# Fitting a minibinder to a dual specificity phosphatase

The binder covers a patch of methionine, phenylalanine and histidine side chains on a helical stretch of the target, bordered by loops that mix nonpolar and charged residues. The target is a dual specificity protein phosphatase from Clupeocephala, and the binder is a helical protein of 94 residues.

Target sequence: MTDRKSFSGGVTEMGCEAQKSDPAEEGKCTHATGDSEKTWEIPSLQELEEVLHSAPRSCHHGDEVWPNLYLGDMFMSHDKLGLWQLGITHVLNAAHGKLCCKGSDDFYGTTVKYYGVPANDLPTFDLSPFFYPAAEFIHQALTSGGKVFVHCAVGVSRSAALVLAYLMIHHHLSLLSSVHCVQQKRWIFPNRGFLRQLINLERDLQYKRLNEPK

Starting binder: MSEIDKRLEVGFEIIKELKKKSKEKGDKAAEILAKLIEKLMRYPDSNSSDSKFLIEVLEELDSLPVGEDLFDVAQVIKMLARDLLKDIEKGKKE

Predicted complex (target, then binder):
């Protein structure tokens, strides 16, 4: 889905205005599909951390944070029977190659598509080159009728950052709205480096919308 | 059947990998982490009121220098210890 041209910095956005498939709507995850000719509100790091700290620390080994999109930890990723029972067709491992997370192209057999991102949960790790490819993997899974499980070791930082990027890129949610949507289902806290990188992604998406040829 | 059986299977795989890393590379942090996971996996079978042990595990993890390759394991141990502490607090209210 993306623009005709990728924005340097890892974001491509265009035309994948999918059907509105918002999750449960009491806390309504609002990215305005109406005319938002206004620029997005870009949070400060402090504002974002305050929102993340305000949520109850509630999470299971895996949680459905968006329709057919699961976010979880290494225990769920090793529960092949559980993943099969849920109908998981795609696995995105944000801790690919790390000791706790054994996933690979053939770990789940031939019926599950696998994408590994070899990320470290460190503020100095640059996760941003993976935002767009990870978002595309999730998008293709969900638009093809599949279910995707996105995980790392604990399921609150690396994998959460990639899920937030997906919501921002393909569902046009602001960073704060994306956090709000996920928080309704699972406690998350991406590290400060990833939060800064997500703020930069929102800035890049805003710049791209303002400079996109029409 | 149970979440416990699934956790035990994964826990044993992690311990196996940590012991392999400890033996092959002489990585003392891997040996310590394997012992901590082993103790945590046995914790449900003990008296459940011993929060001191879980706090000591968290303190030991804070002081243990781990390389990048063991960072995730340390975070998983912290997660398990914190979850068990929450269970103790809920049990006290019942």
């Amino acid at each position: 889905m993306t623009d005709r041209k990728s924005f340097s910095g890892g974001v491509t956005e265009m035309g994948c205005e999918a059907q509105k498939s918002d999750p449960a709507e009491e806390g309504k995850c609002t990215h305005a599909t109406g005319d938002s000719e206004k620029t997005w509100e870009i949070p400060s790091l402090q504002e974002l951390e305050e929102v993340l700290h305000s949520a109850p620390r509630s999470c299971h080994h895996g949680d459905e944070v968006w329709p057919n999109l699961y976010l979880g930890d290494m225990f769920m990723s090793h529960d092949k029977l559980g993943l099969w029972q849920l109908g998981i067709t795609h696995v995105l491992n944000a801790a690919h190659g790390k000791l706790c997370c054994k996933g690979s192209d053939d770990f789940y057999g031939t019926t599950v598509k696998y994408y590994g991102v070899p990320a470290n949960d460190l503020p100095t790790f640059d996760l941003s080159p993976f935002f767009y490819p990870a978002a595309e993997f999730i998008h293709q899974a969900l638009t093809s009728g599949g279910k995707v499980f996105v995980h790392c070791a604990v399921g609150v930082s690396r994998s959460a950052a990639l899920v937030l990027a997906y919501l921002m890129i393909h569902h046009h949610l602001s960073l704060l709205s994306s956090v709000h949507c996920v928080q309704q289902k699972r406690w998350i806290f991406p590290n400060r480096g990833f939060l800064r990188q997500l703020i930069n992604l929102e800035r890049d998406l805003q710049y791209k919308r303002l400079n996109e040829p029409k | 059947m149970s979440e416990i059986d699934k956790r035990l299977e994964v826990g044993f795989e992690i311990i196996k990998e940590l012991k392999k890393k400890s033996k092959e590379k002489g990585d003392k942090a891997a040996e310590i982490l394997a012992k901590l996971i082993e103790k945590l996996m046995r914790y449900p079978d003990s008296n459940s009121s011993d929060s001191k042990f879980l706090i000591e595990v968290l303190e030991e993890l804070d002081s243990l220098p781990v390389g990048e390759d063991l960072f995730d394991v340390a975070q998983v141990i912290k997660m398990l210890a914190r979850d068990l502490l929450k269970d103790i607090e809920k049990g006290k209210k019942e």

All structures and binding outcomes here are computational estimates, and none has been measured. Each mutant is built from and compared with the current lead, the best design so far. Residues belong to the binder unless identified as the target's.

## Mutant 1

Q: What happens when Ile37, in helix 2, changes to Phe?

A: The mutant is predicted to bind better and becomes the current lead. Ile37 has no steady contact, whereas the larger ring just reaches the target's Met74. Val76 also takes over from Ile14 against that methionine, so the gain may reflect a rearranged nonpolar patch.

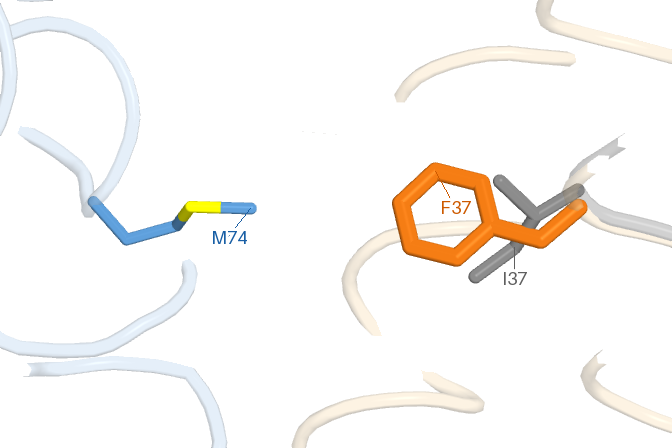
Ile37 to Phe near target Met74, with the old binder laid onto the new pose, the old side chain gray, the new one orange and target residues blue. Dashes in these pictures mark polar contacts in a single prediction; a bond that most other predictions lack is treated as absent in the text.

## Mutant 2

Q: How do Arg7 to Glu in helix 1 and Leu80 to Val in helix 4 fare together?

A: The modelled interface improves, and both are carried forward. Arg7 lies against the target's Phe75, while Glu7 hydrogen bonds to the target's Ser6 and His61. Val80 keeps leucine's contact with target Phe75. The pose shifts, taking Glu68 and Phe71 off the target's Leu122 and Asp121. The new hydrogen bonds may help, but neither mutation is tested alone.

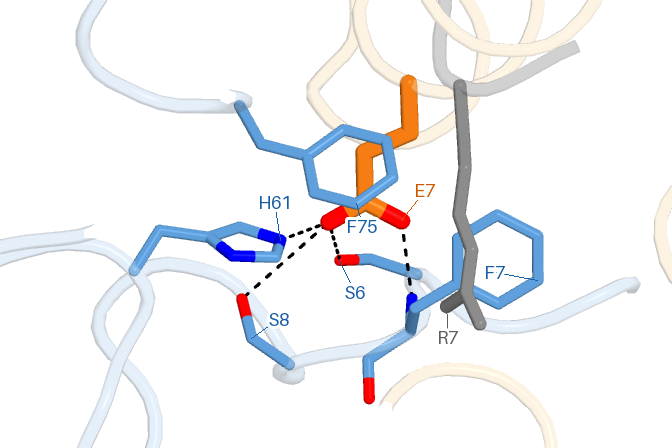
Arg7 to Glu with target Ser6, His61 and Phe75.

## Mutant 3

Q: What does Gln75 to Leu do in helix 4?

A: It ranks lower, so the lead stays. Gln75 only grazes the target's Val154, and leucine adds just a brush with the target's Asp121, a poor partner for a nonpolar group. Glu68 also stops resting against target Asn120. These small changes do not clearly explain the result.

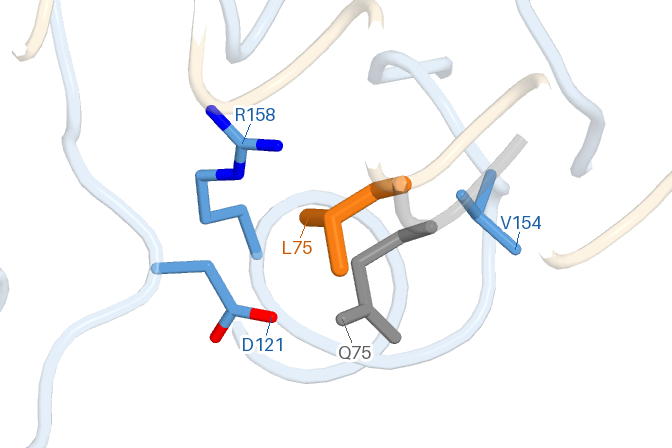
Gln75 to Leu with target Asp121, Val154 and Arg158.

## Mutant 4

Q: What follows from Lys6 to His, Met41 to Val and Asp83 to Glu, in helices 1, 2 and 4?

A: Predicted binding is greatly reduced, and the set is dropped. His6 touches the target's His78 and Asp79 but lacks lysine's salt bridge to that aspartate. Val41 newly meets target Phe7, and position 83 remains marginal. Glu17 also loses its salt bridge to target Lys102. The broken charge pairs are plausible causes, though no mutation is isolated.

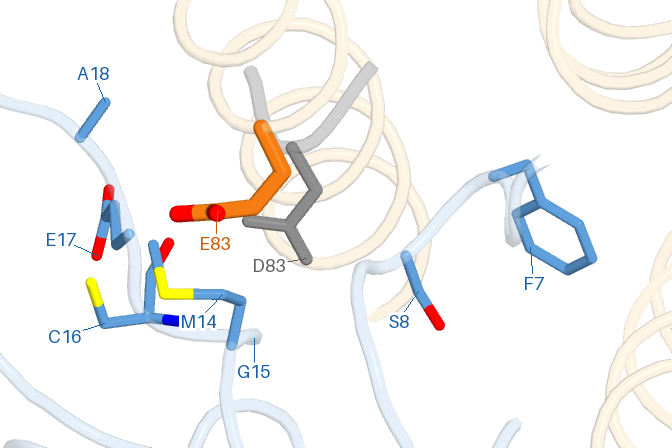
Asp83 to Glu with target Ser8, Gly15 and Cys16.

## Mutant 5

Q: What about Glu13 to Asp in helix 1, with Asp83 to Glu and Asp87 to Arg in helix 4?

A: Predicted binding is essentially unchanged, and the lead stands. The shorter Asp13 gives up a salt bridge to the target's Lys102. Glu83 settles against target Val11, while Arg87, unlike the aspartate, reaches target Lys5 and Phe7 and hydrogen bonds to the backbone of target Ser6. Gains and losses may cancel, or each may matter little.

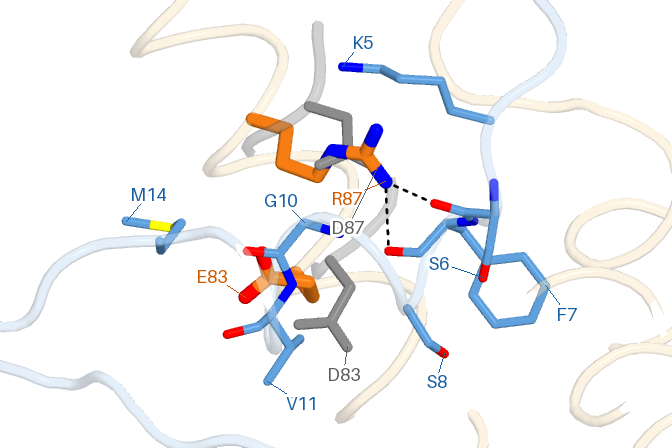
Asp83 to Glu and Asp87 to Arg with target Lys5, Ser6, Phe7 and Val11.

## Mutant 6

Q: How does the complex respond to Glu17 to Trp in helix 1?

A: The mutation is predicted to destabilize it substantially and is not kept. Glu17 forms a salt bridge with the target's Lys102, whereas Trp17 leans on the target's Leu99. The pose shifts, and Ile14 leaves target Cys100. The nonpolar contact apparently cannot replace the charge pair.

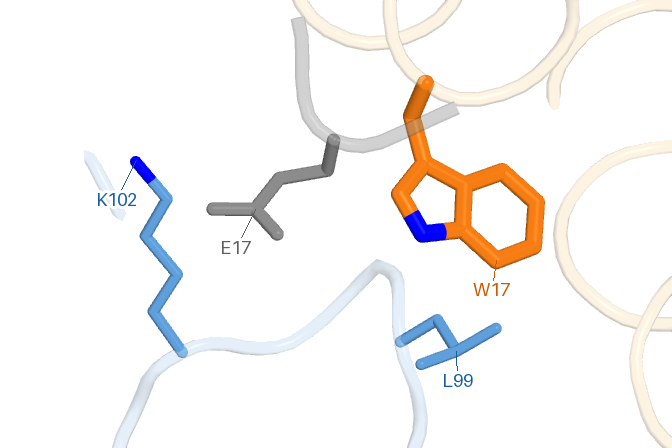
Glu17 to Trp with target Leu99 and Lys102.

## Mutant 7

Q: And Glu17 to Leu, alongside Asp45 to Gln in helix 2?

A: This mutant is predicted to bind worse, leaving the lead in place. Leucine also trades target Lys102 for target Leu99, and the pose moves. Position 45 has no steady contact either way. Although its role is not separated, both replacements of Glu17 point to the value of the negative charge.

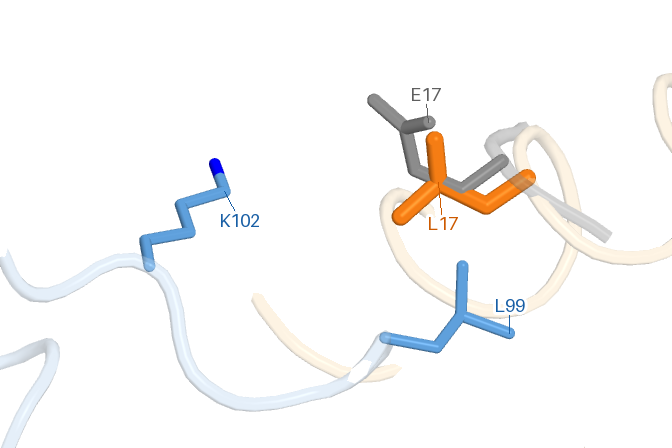
Glu17 to Leu with target Leu99 and Lys102.

## Mutant 8

Q: Does Lys86 to Arg, in helix 4, make a difference?

A: It ranks about level and is not adopted. Lys86 hydrogen bonds to the backbone of the target's Gly15, while arginine finds no lasting partner. That bond seems to contribute little.

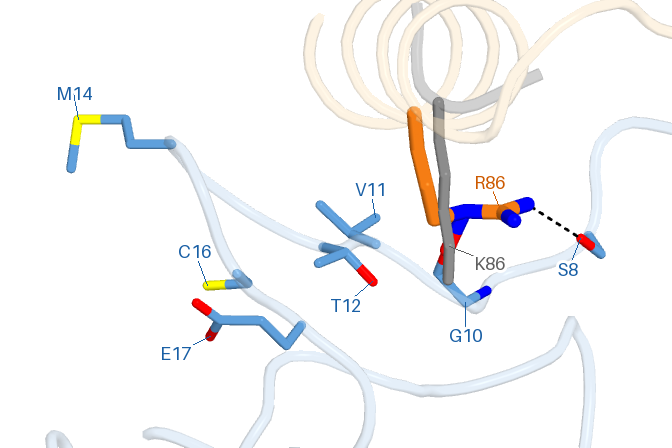
Lys86 to Arg with target Val11, Met14 and Cys16.

## Mutant 9

Q: What comes of Val73 to Trp in helix 4?

A: The modelled interface deteriorates sharply, so valine stays. Both side chains sit against the target's Leu99 and Cys100, but with tryptophan the pose shifts. Val10 loses target Met74 and His78, and Ile14 moves from target Cys100 to target Phe75. Despite new contacts from Phe71 and Asp72, the large ring probably pries apart a snug fit.

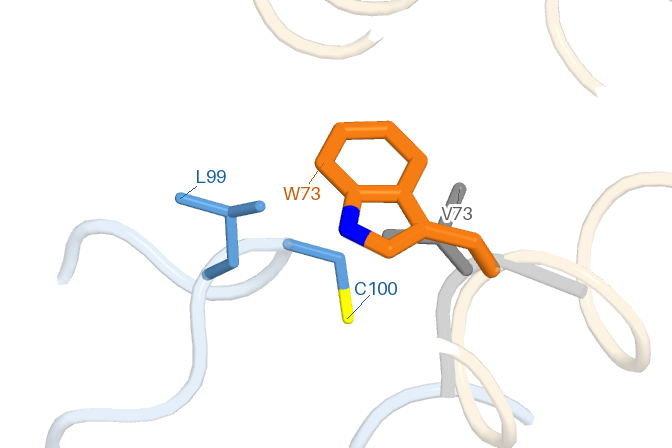
Val73 to Trp with target Leu99 and Cys100.

## Mutant 10

Q: Where does Glu7 to Tyr in helix 1, with Met41 to Ile in helix 2, rank?

A: It ranks lower and is set aside. Tyr7 rests against the target's His61 and Phe75 but lacks glutamate's hydrogen bonds to target Ser6 and His61. Neither residue at 41 makes steady contact. The pose shifts, restoring the contacts of Glu68 and Phe71 lost in mutant 2. The missing hydrogen bonds are a likely cost, though Ile41 may contribute.

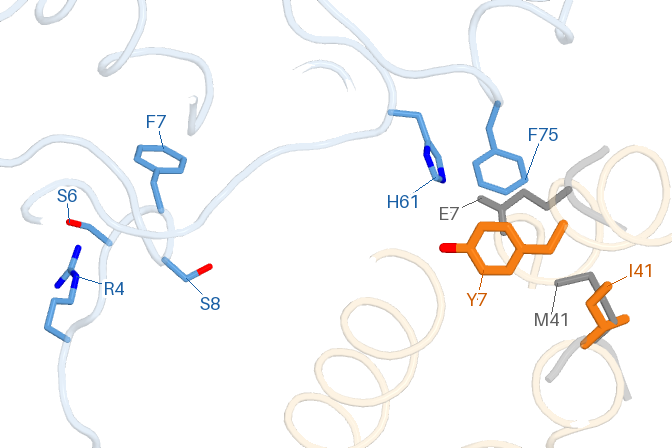
Glu7 to Tyr and Met41 to Ile with target Ser6, His61 and Phe75.

## Mutant 11

Q: What is the effect of Ile4 to Tyr in helix 1, plus Glu68 to Leu and Asp87 to Trp in helix 4?

A: The mutant is predicted to bind far worse and is discarded. In the lead, Ile4 touches the target's Ser6, Glu68 hydrogen bonds to the target's Asn120, and Asp87 has no steady partner. Leucine's side chain cannot make that bond, but the mutant's placement is too uncertain to reveal new contacts or a cause.

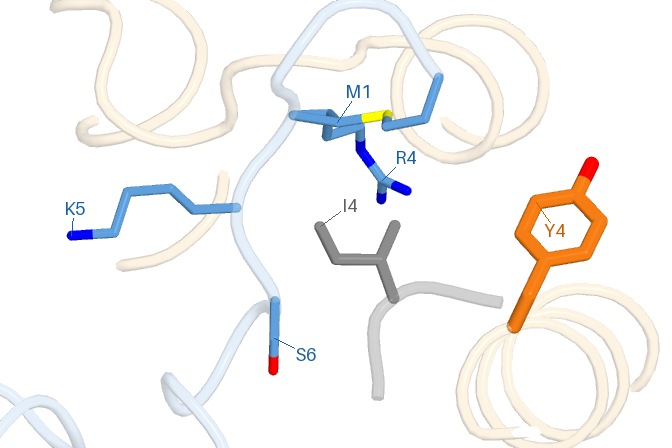
Ile4 to Tyr near target Arg4, Lys5 and Ser6, with the mutant laid onto the earlier design's pose.

## Mutant 12

Q: How about Ile4 to Lys in helix 1 and Phe71 to Val in helix 4?

A: Predicted binding holds roughly steady, and the lead is retained. Position 4 lets go of the target's Ser6, and position 71 loses its faint touch on the target's Asp121. The pose shifts, and Glu68 no longer nestles against target Asn120. These contacts appear dispensable here.

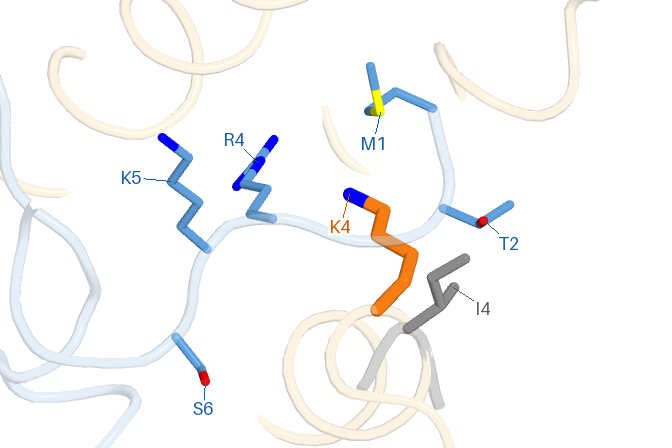
Ile4 to Lys with target Arg4, Lys5 and Ser6.

## Mutant 13

Q: What happens with Glu68 to Leu and Lys86 to Asn, both in helix 4?

A: The pair is predicted to destabilize the complex greatly, and neither is kept. Leu68 loses the hydrogen bond to target Asn120, and Asn86 exchanges the bond to target Gly15 for a glancing contact with target Arg57. As the pose shifts, Lys6, Val10 and Val73 lose contact with the target's Asp79, Met74 and Cys100, respectively. Since the Gly15 bond is expendable in mutant 8, and mutant 11 also carries Leu68, suspicion falls mainly on position 68.

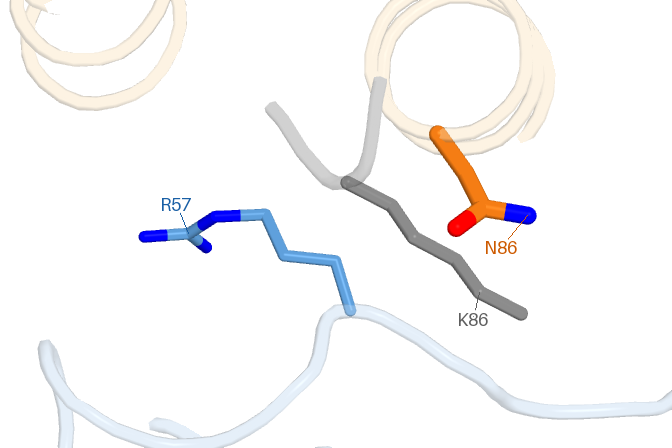
Lys86 to Asn near target Arg57, with the old binder laid onto the new pose.

## Mutant 14

Q: How do Glu7 to Asp, Met41 to Ile and Asp72 to Leu, in helices 1, 2 and 4, perform?

A: They rank much lower and are not carried on. No reliable binding arrangement emerges, so the new contacts are unknown. Leucine cannot replace the salt bridge from Asp72 to the target's Arg158, and Asp7 may be too short for target Ser6 and His61. Position 41 has no steady contact to lose. The blame cannot be divided.

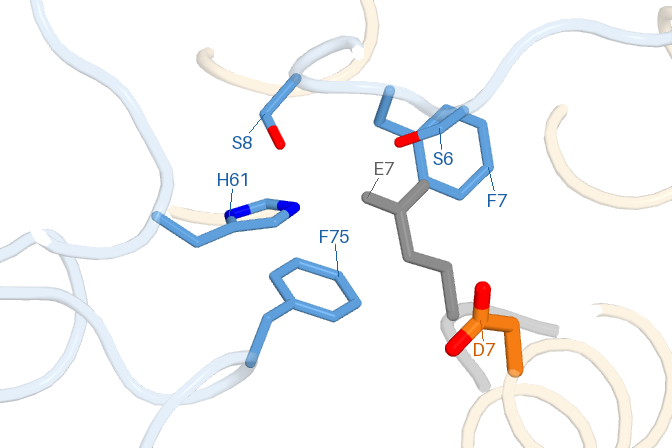
Glu7 to Asp near target Ser6, His61 and Phe75, with the mutant laid onto the earlier design's pose.

## Mutant 15

Q: What results from Leu8 to Ile in helix 1, with Asp69 to Glu and Ile77 to Val in helix 4?

A: Predicted binding is improved, making this the current lead. None of the old side chains steadily contacts the target, and of the new ones only Glu69 skims the target's Leu99. The pose shifts, and Phe37 now lies against target Phe75. The benefit may be indirect, through how the helices settle, and no single mutation can be credited.

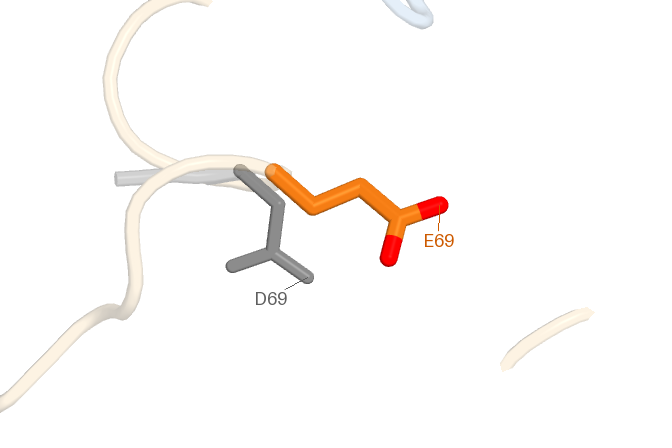
Asp69 to Glu, with no target residue close enough to be drawn.

## Mutant 16

Q: What does Lys86 to Arg do in helix 4 of this lead?

A: Predicted binding stays about the same, so lysine remains. Lys86 now hydrogen bonds to the backbone of the target's Arg57, close to its positive charge. Arginine loses the bond and keeps the like-charge pairing, again suggesting that a backbone bond here matters little.

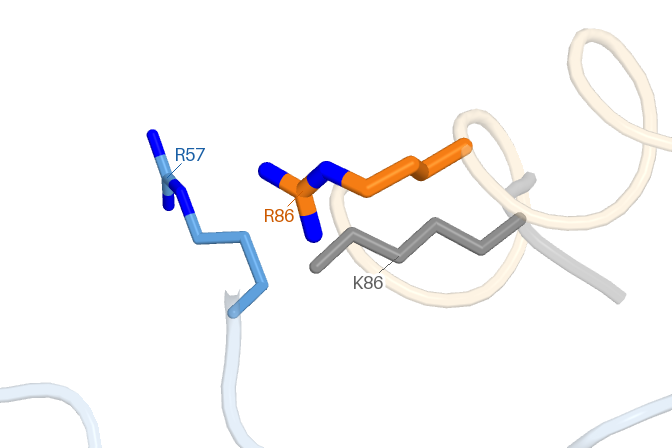
Lys86 to Arg with target Arg57.

## The final design

Mutant 15 is the best overall. It ranks far higher than the start, with a confidently predicted interface, and carries Arg7 to Glu, Leu8 to Ile, Ile37 to Phe, Asp69 to Glu, Ile77 to Val and Leu80 to Val.

Final binder: MSEIDKEIEVGFEIIKELKKKSKEKGDKAAEILAKLFEKLMRYPDSNSSDSKFLIEVLEELDSLPVGEELFDVAQVVKMVARDLLKDIEKGKKE

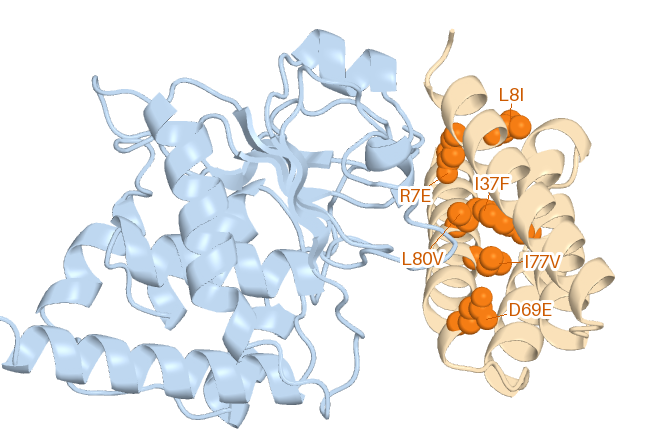
The whole final complex, with the target pale blue, the binder pale orange and side chains that differ from the start as orange spheres.

## What this target wants from a binder

The predictions favor a nonpolar center, with Val10, Ile14, Phe37, Val76, Met79 and Val80 covering the target's Met74 and Phe75. Phenylalanine is preferred to isoleucine at 37, while the compact Val73 suits the target's Leu99 and Cys100.

Around that center, they favor matched charges and hydrogen bonds: Glu17 with target Lys102, Asp72 with target Arg158, Lys6 with target Asp79, Glu68 with target Asn120, and Glu7 near target His61. The evidence is most direct for Glu17, since the others change only in combinations.

The predictions argue against tryptophan at 73, leucine at 75, and nonpolar replacements for the acids at 17, 68 and 72. Positions 4 and 71 appear more tolerant, and lysine and arginine serve about equally at 86.